Substitutions in a nanobody against a PBS lyase HEAT-like repeat protein

The target was a PBS lyase HEAT-like repeat protein from Methanoregulaceae, possibly a single domain of it: MTGHLLGVAEKTSTDIVQSIMELGKKGQPAVDFLLLALKDEDKRIRIAAAHALGEIGDRRSVEPLISMLADRDRDIRFISASALGMIGDPRATEPLASACADENCFVRITAKEALARLSCRH

The starting nanobody, numbered sequentially along its chain: EVQLVESGGGLVQPGGSLRLSCAASGSTSGTTVMAWYRQAPGKGRELVAGIARSGFTDYADSVKGRFTISRDNAKNTLYLQMNSLRPEDTAVYYCAFLILNLYTGALNLYWGQGTLVTVSS

This is the structural model for those sequences.
């Protein structure tokens, strides 16, 4: 699905990830597509989309990324916490505070870092 | 693809100091969080300290004020300065790097082989 929308014929997940990274460089115009990519079945595509949305910083991604903090997959919880820290929207404060008690230490560390960034950006 | 090599472990008396190093080689450009873990005999592996790529640090309560995590980005090396060592710090110490591969979208956790720290009289 995501690959066809990018016009990438016969694609591996790696090719799609690369196309997502290139699309993310367009900034705000890419946000609607990247929000769709957050729902892809392939977690590598979801990770790439979350990272790109964090780099863009558009607040439309905040609520979807907050919901990803509850994902059963450590990698998804990690990348969403990282992206929320990059965006800096205060809506993420309470969800990130909860992530500071995550069972996984890398999620905890990145959630604490993200909270510190939110404090500086207010 | 990524290799982590710890060094600096050894035997030390209570109150002494050691400095652990972890040298990383390979595709390390996507490193996000680096950490030191330890595992004492008969116990599970526990976090000692972590450092984010941005420099933000976090420590286990049991080592705060005694241990300092740091890194040298130019050398891809992670350090742990351990001061005021106690017998309960005796463990095998492991470094761990969490690396985001932006080319593939993979988020991989790499471990070193461990270095033994023994604190005893």
């Amino acid at each position: 699905m995501t690959g066809h929308l990018l016009g990438v014929a016969e694609k591996t997940s790696t090719d799609i990830v690369q196309s997502i990274m290139e699309l993310g460089k367009k900034g705000q115009p890419a946000v609607d597509f990247l929000l769709l990519a957050l729902k892809d079945e392939d977690k590598r595509i979801r990770i790439a989309a979350a990272h790109a949305l964090g780099e863009i910083g558009d607040r439309r991604s905040v609520e979807p990324l907050i919901s990803m903090l509850a994902d059963r997959d450590r990698d998804i919880r990690f990348i969403s916490a990282s992206a929320l820290g990059m965006i800096g929207d205060p809506r993420a404060t309470e969800p990130l505070a909860s992530a500071c008690a995550d069972e996984n230490c890398f999620v905890r560390i990145t959630a604490k870092e993200a909270l510190a960034r939110l404090s500086c950006r207010h | 693809e990524v290799q982590l090599v710890e060094s600096g472990g050894g035997l030390v008396q209570p109150g002494g100091s050691l400095r652990l190093s972890c040298a990383a080689s390979g595709s390390t450009s996507g490193t996000t969080v680096m950490a030191w873990y330890r595992q004492a005999p008969g116990k599970g592996r526990e976090l000692v300290a972590g450092i984010a790529r941005s420099g933000f640090t976090d420590y286990a309560d049991s080592v705060k004020g005694r241990f300092t995590i740091s890194r040298d980005n130019a050398k891809n090396t992670l350090y742990l300065q351990m001061n005021s060592l106690r017998p309960e710090d005796t463990a095998v110490y492991y470094c761990a790097f969490l690396i985001l591969n932006l080319y593939t979208g993979a988020l991989n956790l790499y471990w070193g082989q461990g270095t033994l720290v023994t604190v005893s009289s």

All structures and binding outcomes described here were computed, not measured.

The first candidate, S54R+D58N, was far less likely to bind than the starting design, by the model. In the binder's CDR2, S54 had hydrogen-bonded to target E113, and D58 had formed a salt bridge with target K112. The candidate could not be placed reliably. Losing the acidic partner of K112 may have mattered, as may the bulk of arginine.

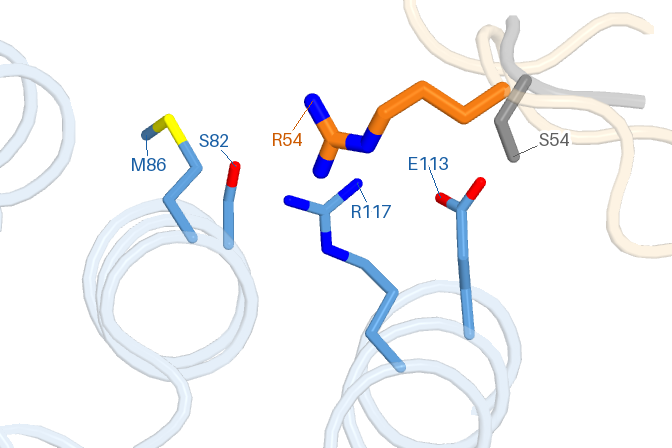
S54R with target S82, M86, E113 and R117; close-ups show the old side chain gray, the new one orange and target residues blue. Here and below, any dashes link polar atoms that lie close in one sampled model; only those that persist from model to model count as bonds in the text.

Predicted binding was weaker with L98K+G105I, both in CDR3. Lysine retained the leucine's contacts with target F78 and F106 and added a salt bridge to target D75, while isoleucine reached target R44. However, binder L102 lost its backbone hydrogen bond to target Q18, and binder Y103 left target T14. These losses along the loop may have outweighed the new charge pair.

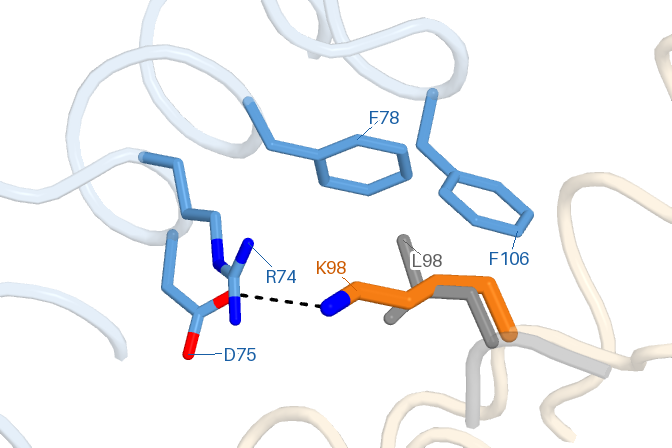
L98K with target R74, D75, F78 and F106.

G105I+L109M was predicted to be severely damaging. Binder G105 had only grazed target V17, R44 and I47, while binder L109 rested against target F106. No dependable complex emerged. Both candidates containing G105I fared poorly, suggesting that CDR3 needed glycine's flexibility, though that substitution was never tested alone.

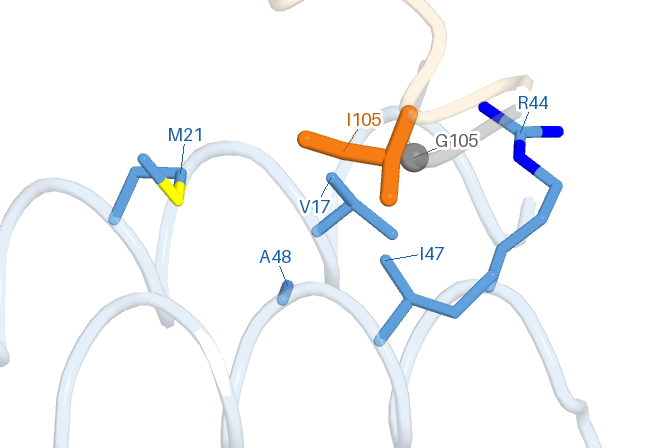
G105I with target V17, M21, R44, I47 and A48.

A52P+L107K also made predicted binding much weaker. Binder A52 had lain against target E113, and binder L107 against target D75 and F78. The new arrangement was uncertain, but proline could have strained CDR2, and lysine may have suited the F78 ring poorly despite the nearby aspartate.

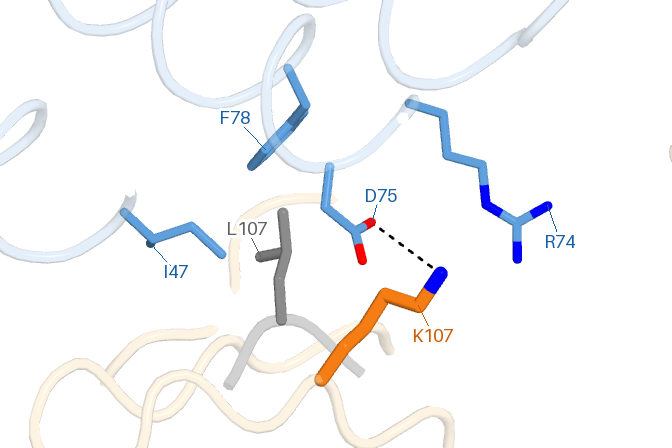
L107K with target I47, R74, D75 and F78.

With L102I+L109F, the model found binding far less likely and gave no trustworthy placement. Binder L102 had touched target M21 and H51 while its backbone bonded to Q18. Both substitutions kept hydrophobic character, so shape was the likelier problem: either earlier branching at 102, or a ring at 109 crowding target F106.

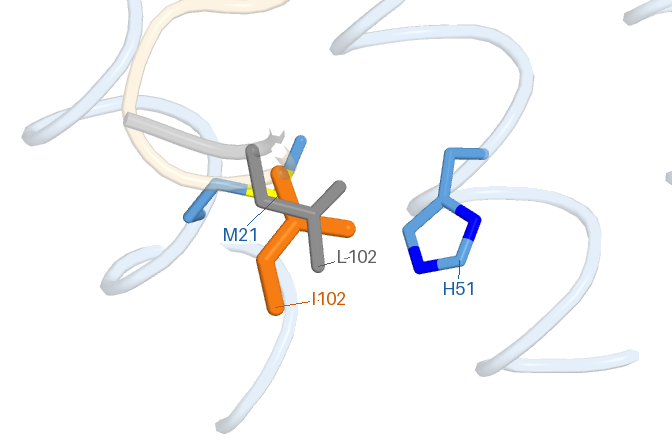
L102I with target M21 and H51.

A52S, in CDR2, was predicted to be advantageous and became the incumbent. Alanine had merely touched target E113, whereas serine hydrogen-bonded to it. The backbone of binder T57 also gained a hydrogen bond to target K112, although framework Y37 lost contact with target C105 and F106. The hydroxyl plausibly helped by giving the carboxylate a partner with little added bulk.

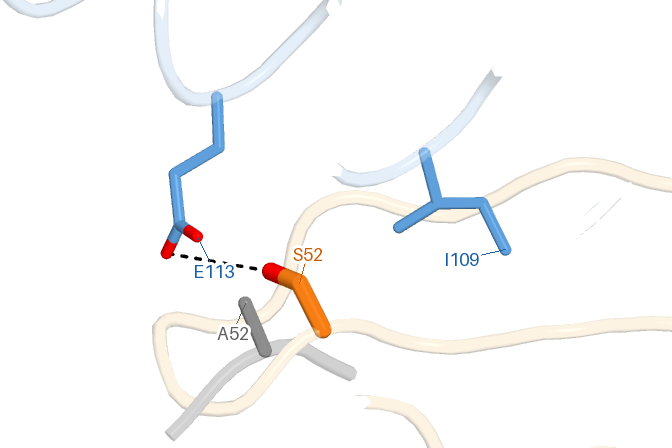
A52S with target I109 and E113.

Relative to this incumbent, I51F+L102D was predicted to be highly damaging, and its binding mode was unresolved. Binder I51, in CDR2, had scarcely reached target I109, so a larger residue may have disturbed the nanobody itself. Aspartate at 102 would have put a charge where leucine had covered target M21 and H51.

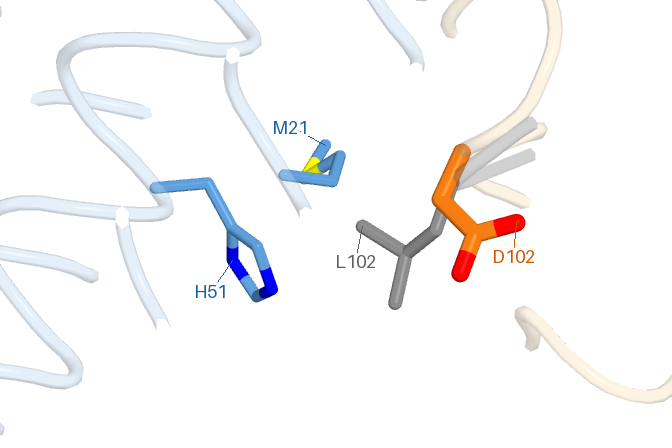
L102D with target M21 and H51.

The CDR2 pair F56W+T57V weakened predicted binding. Tryptophan kept the phenylalanine's contacts with target E113 and A116 but lost that with K112, and the backbone hydrogen bond from binder position 57 to K112 disappeared. Valine has the same backbone groups as threonine, so the loss suggested a small shift of the loop.

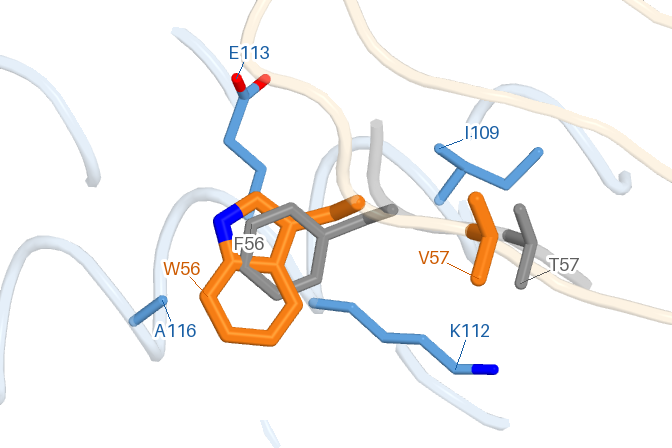
F56W+T57V with target I109, K112, E113 and A116.

Predicted binding was stronger with S54V+L100F, which became the incumbent, retaining S52. Valine exchanged the serine's hydrogen bonds to target E113 for nonpolar contact with that residue. In CDR3, leucine had only brushed target I47, H51 and I79, whereas phenylalanine settled against I47 and H51. The ring may have filled this space better, but the two contributions could not be separated.

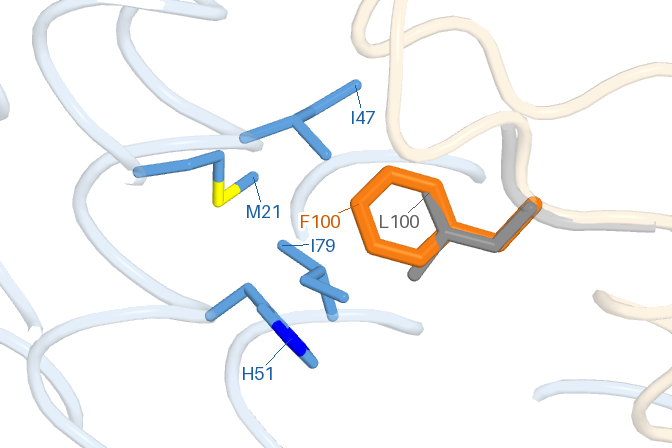
L100F with target M21, I47, H51 and I79.

T57N+D58Y was much less likely to bind, by the model, which could not settle on a complex. Binder T57 made little contact in the incumbent, but D58 formed salt bridges with target R108 and K112 and touched target I109. As with D58N earlier, removing the negative charge beside these basic residues was a plausible cause.

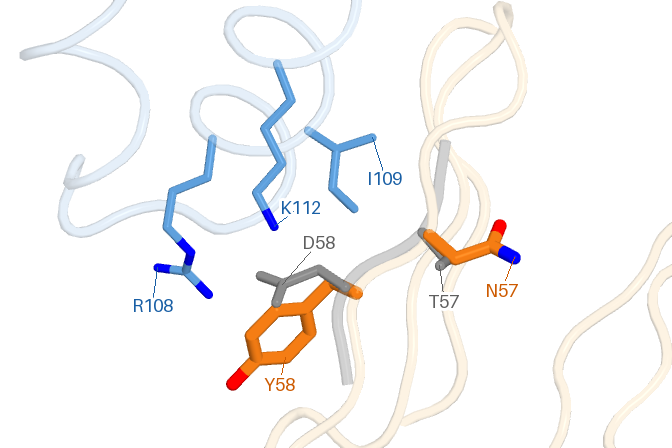
T57N+D58Y, laid onto the earlier design's pose, with target R108, I109 and K112.

For F56N+Y103L, predicted binding fell sharply, with no reliable geometry. Binder F56 had covered target E113 and A116, while Y103 in CDR3 lay only loosely near target T14, V17 and Q18. Both aromatic rings were removed, and the small, polar asparagine in particular would have offered less surface to the target helix.

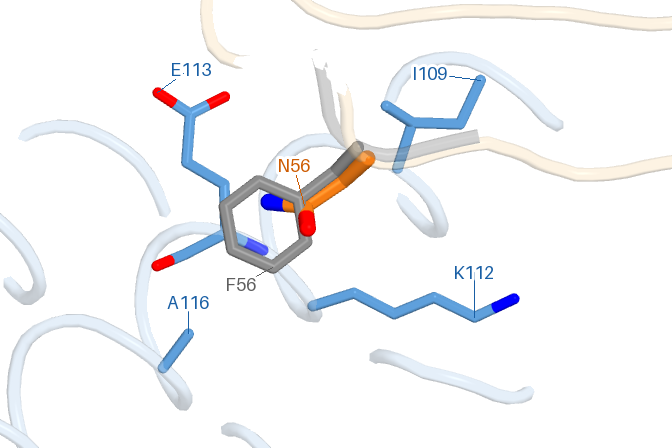
F56N with target I109, K112, E113 and A116.

The model rated S52A+F100R as very damaging and left its position uncertain. Reverting to alanine removed the hydroxyl that had bonded to target E113. Arginine replaced the ring lying against target I47 and H51 with a long, charged chain, probably a poor match for that partly hydrophobic surface.

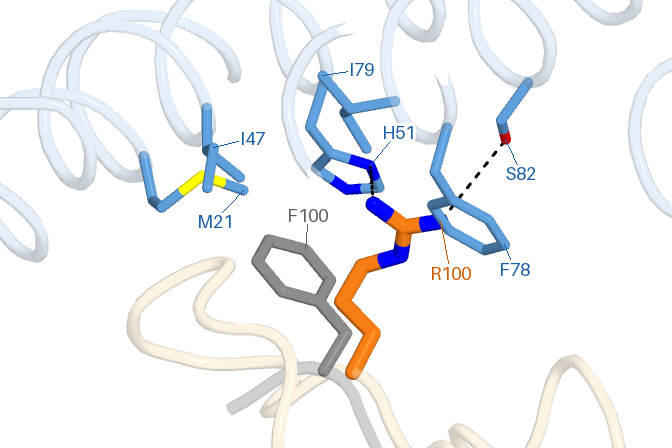
F100R with target M21, I47, H51, F78, I79 and S82.

L107Y alone made predicted binding far weaker. Tyrosine preserved the leucine's contacts with target D75 and F78 and extended to target I47 and I79, so the contacts did not explain the result. Crowding or a buried hydroxyl was possible. A broader contact surface did not guarantee a better prediction.

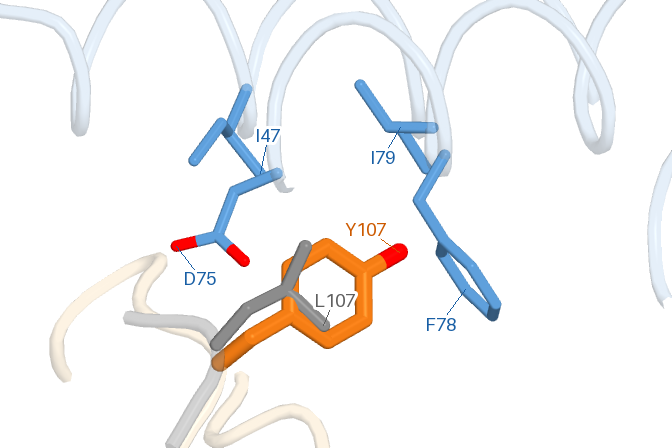
L107Y with target I47, D75, F78 and I79.

A106G, in CDR3, lowered the modelled likelihood of binding. Alanine had made only glancing contact with target R44, and glycine made no consistent contact. So small a loss explained little, but a second glycine beside binder G105 may have left the loop too flexible.

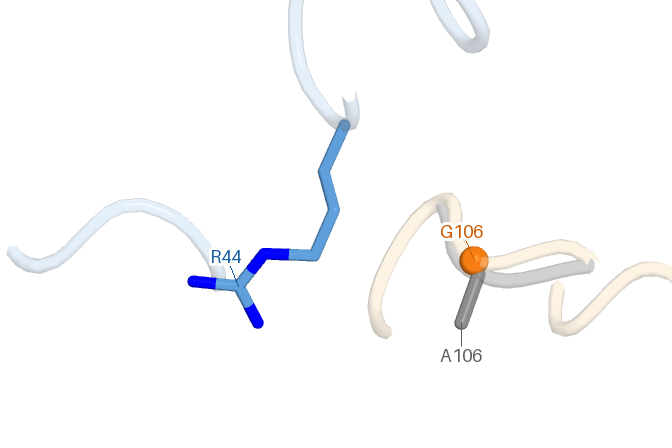
A106G with target R44.

The model judged L98F+F100H advantageous, and it became the incumbent, keeping S52 and V54. Phenylalanine at 98 retained the contacts with target F78 and F106 and also reached target R74. Histidine stayed against target I47 and H51, while binder A35 lost contact with target F106. An aromatic ring among the target's phenylalanines was a plausible benefit, though the more polar ring at 100 may also have contributed.

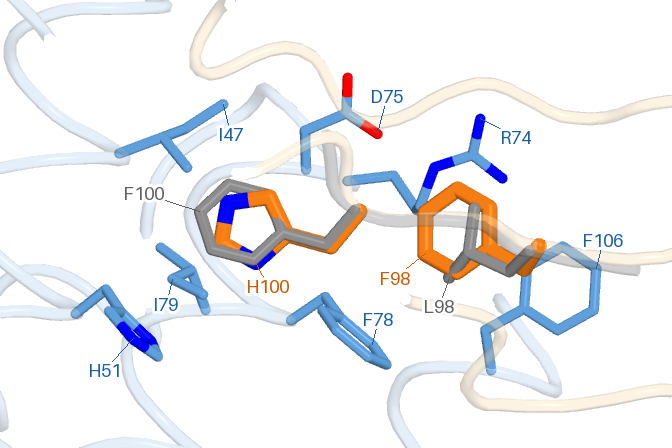
L98F+F100H with target I47, H51, R74, D75, F78, I79 and F106.

H100R+Y103G was far less likely to bind, by the model. Arginine gained a hydrogen bond to target H51 but left I47. Glycine gave up the tyrosine's contact with target T14 and its backbone bond to Q18. Binder L102 also lost its hold on target Q18 and H51, and binder T104 its backbone bond to target R44, suggesting that the CDR3 tip had come loose.

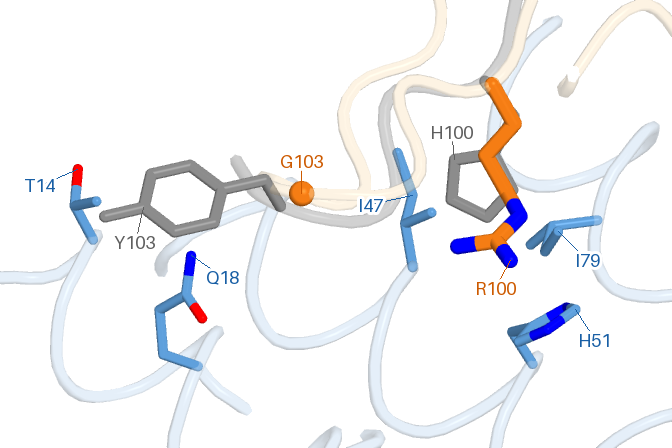
H100R+Y103G with target T14, Q18, I47, H51 and I79.

V33Y+G105F was predicted to be strongly damaging and yielded no credible complex. Binder V33, in CDR1, had fitted against target F106 and I109, while G105 lay close to target V17, R44 and I47 with little contact. Either large ring could have crowded the interface.

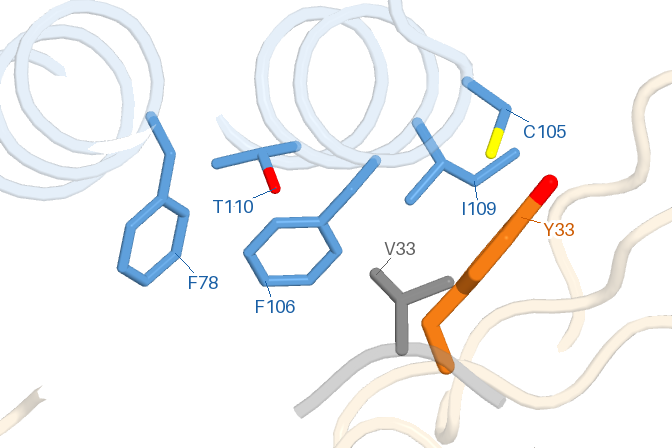
V33Y with target F78, C105, F106, I109 and T110.

The best design overall was therefore the L98F+F100H candidate. It differed from the start by A52S+S54V+L98F+L100H, and its predicted binding was much stronger, with a confidently modelled interface.

Its sequence: EVQLVESGGGLVQPGGSLRLSCAASGSTSGTTVMAWYRQAPGKGRELVAGISRVGFTDYADSVKGRFTISRDNAKNTLYLQMNSLRPEDTAVYYCAFFIHNLYTGALNLYWGQGTLVTVSS

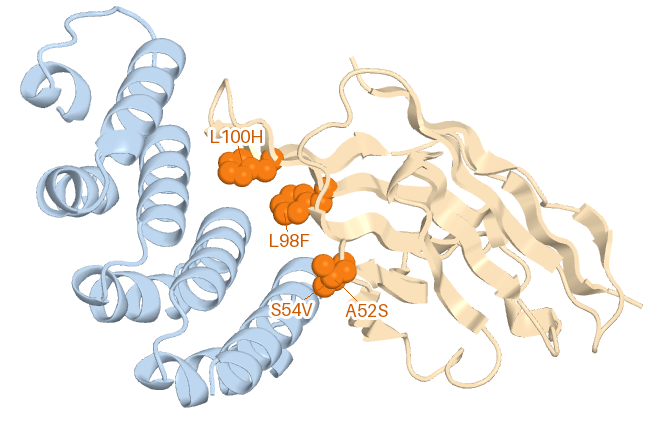
The whole final complex, with the target pale blue, the binder pale orange and side chains that differ from the start as orange spheres.

The predictions favored a binder that covered target F78 and F106 with closely fitting, largely hydrophobic side chains: T32 and V33 in CDR1, and F98, L107 and L109 in CDR3, with framework L47 against neighbouring target C105. Target I47 and H51 were best served by a ring at binder position 100, phenylalanine or histidine. At the CDR3 tip, the preferred L102, Y103 and T104 made backbone hydrogen bonds to target Q18 and R44, followed by the small G105 and A106.

In CDR2, the predictions favored a small hydrogen-bond donor at 52 for target E113, tolerated valine at 54, and preferred phenylalanine at 56 over target K112, E113 and A116. Binder T57 supplied a backbone bond to target K112, and D58 a negative charge beside target R108.

The model disfavored tyrosine at binder position 107 and glycine at 106, each tested alone. It also disfavored candidates that removed the charge at 58, put charges at 98, 100, 102 or 107, or added bulk at 33 or 105, although those lessons came from paired substitutions and were less certain.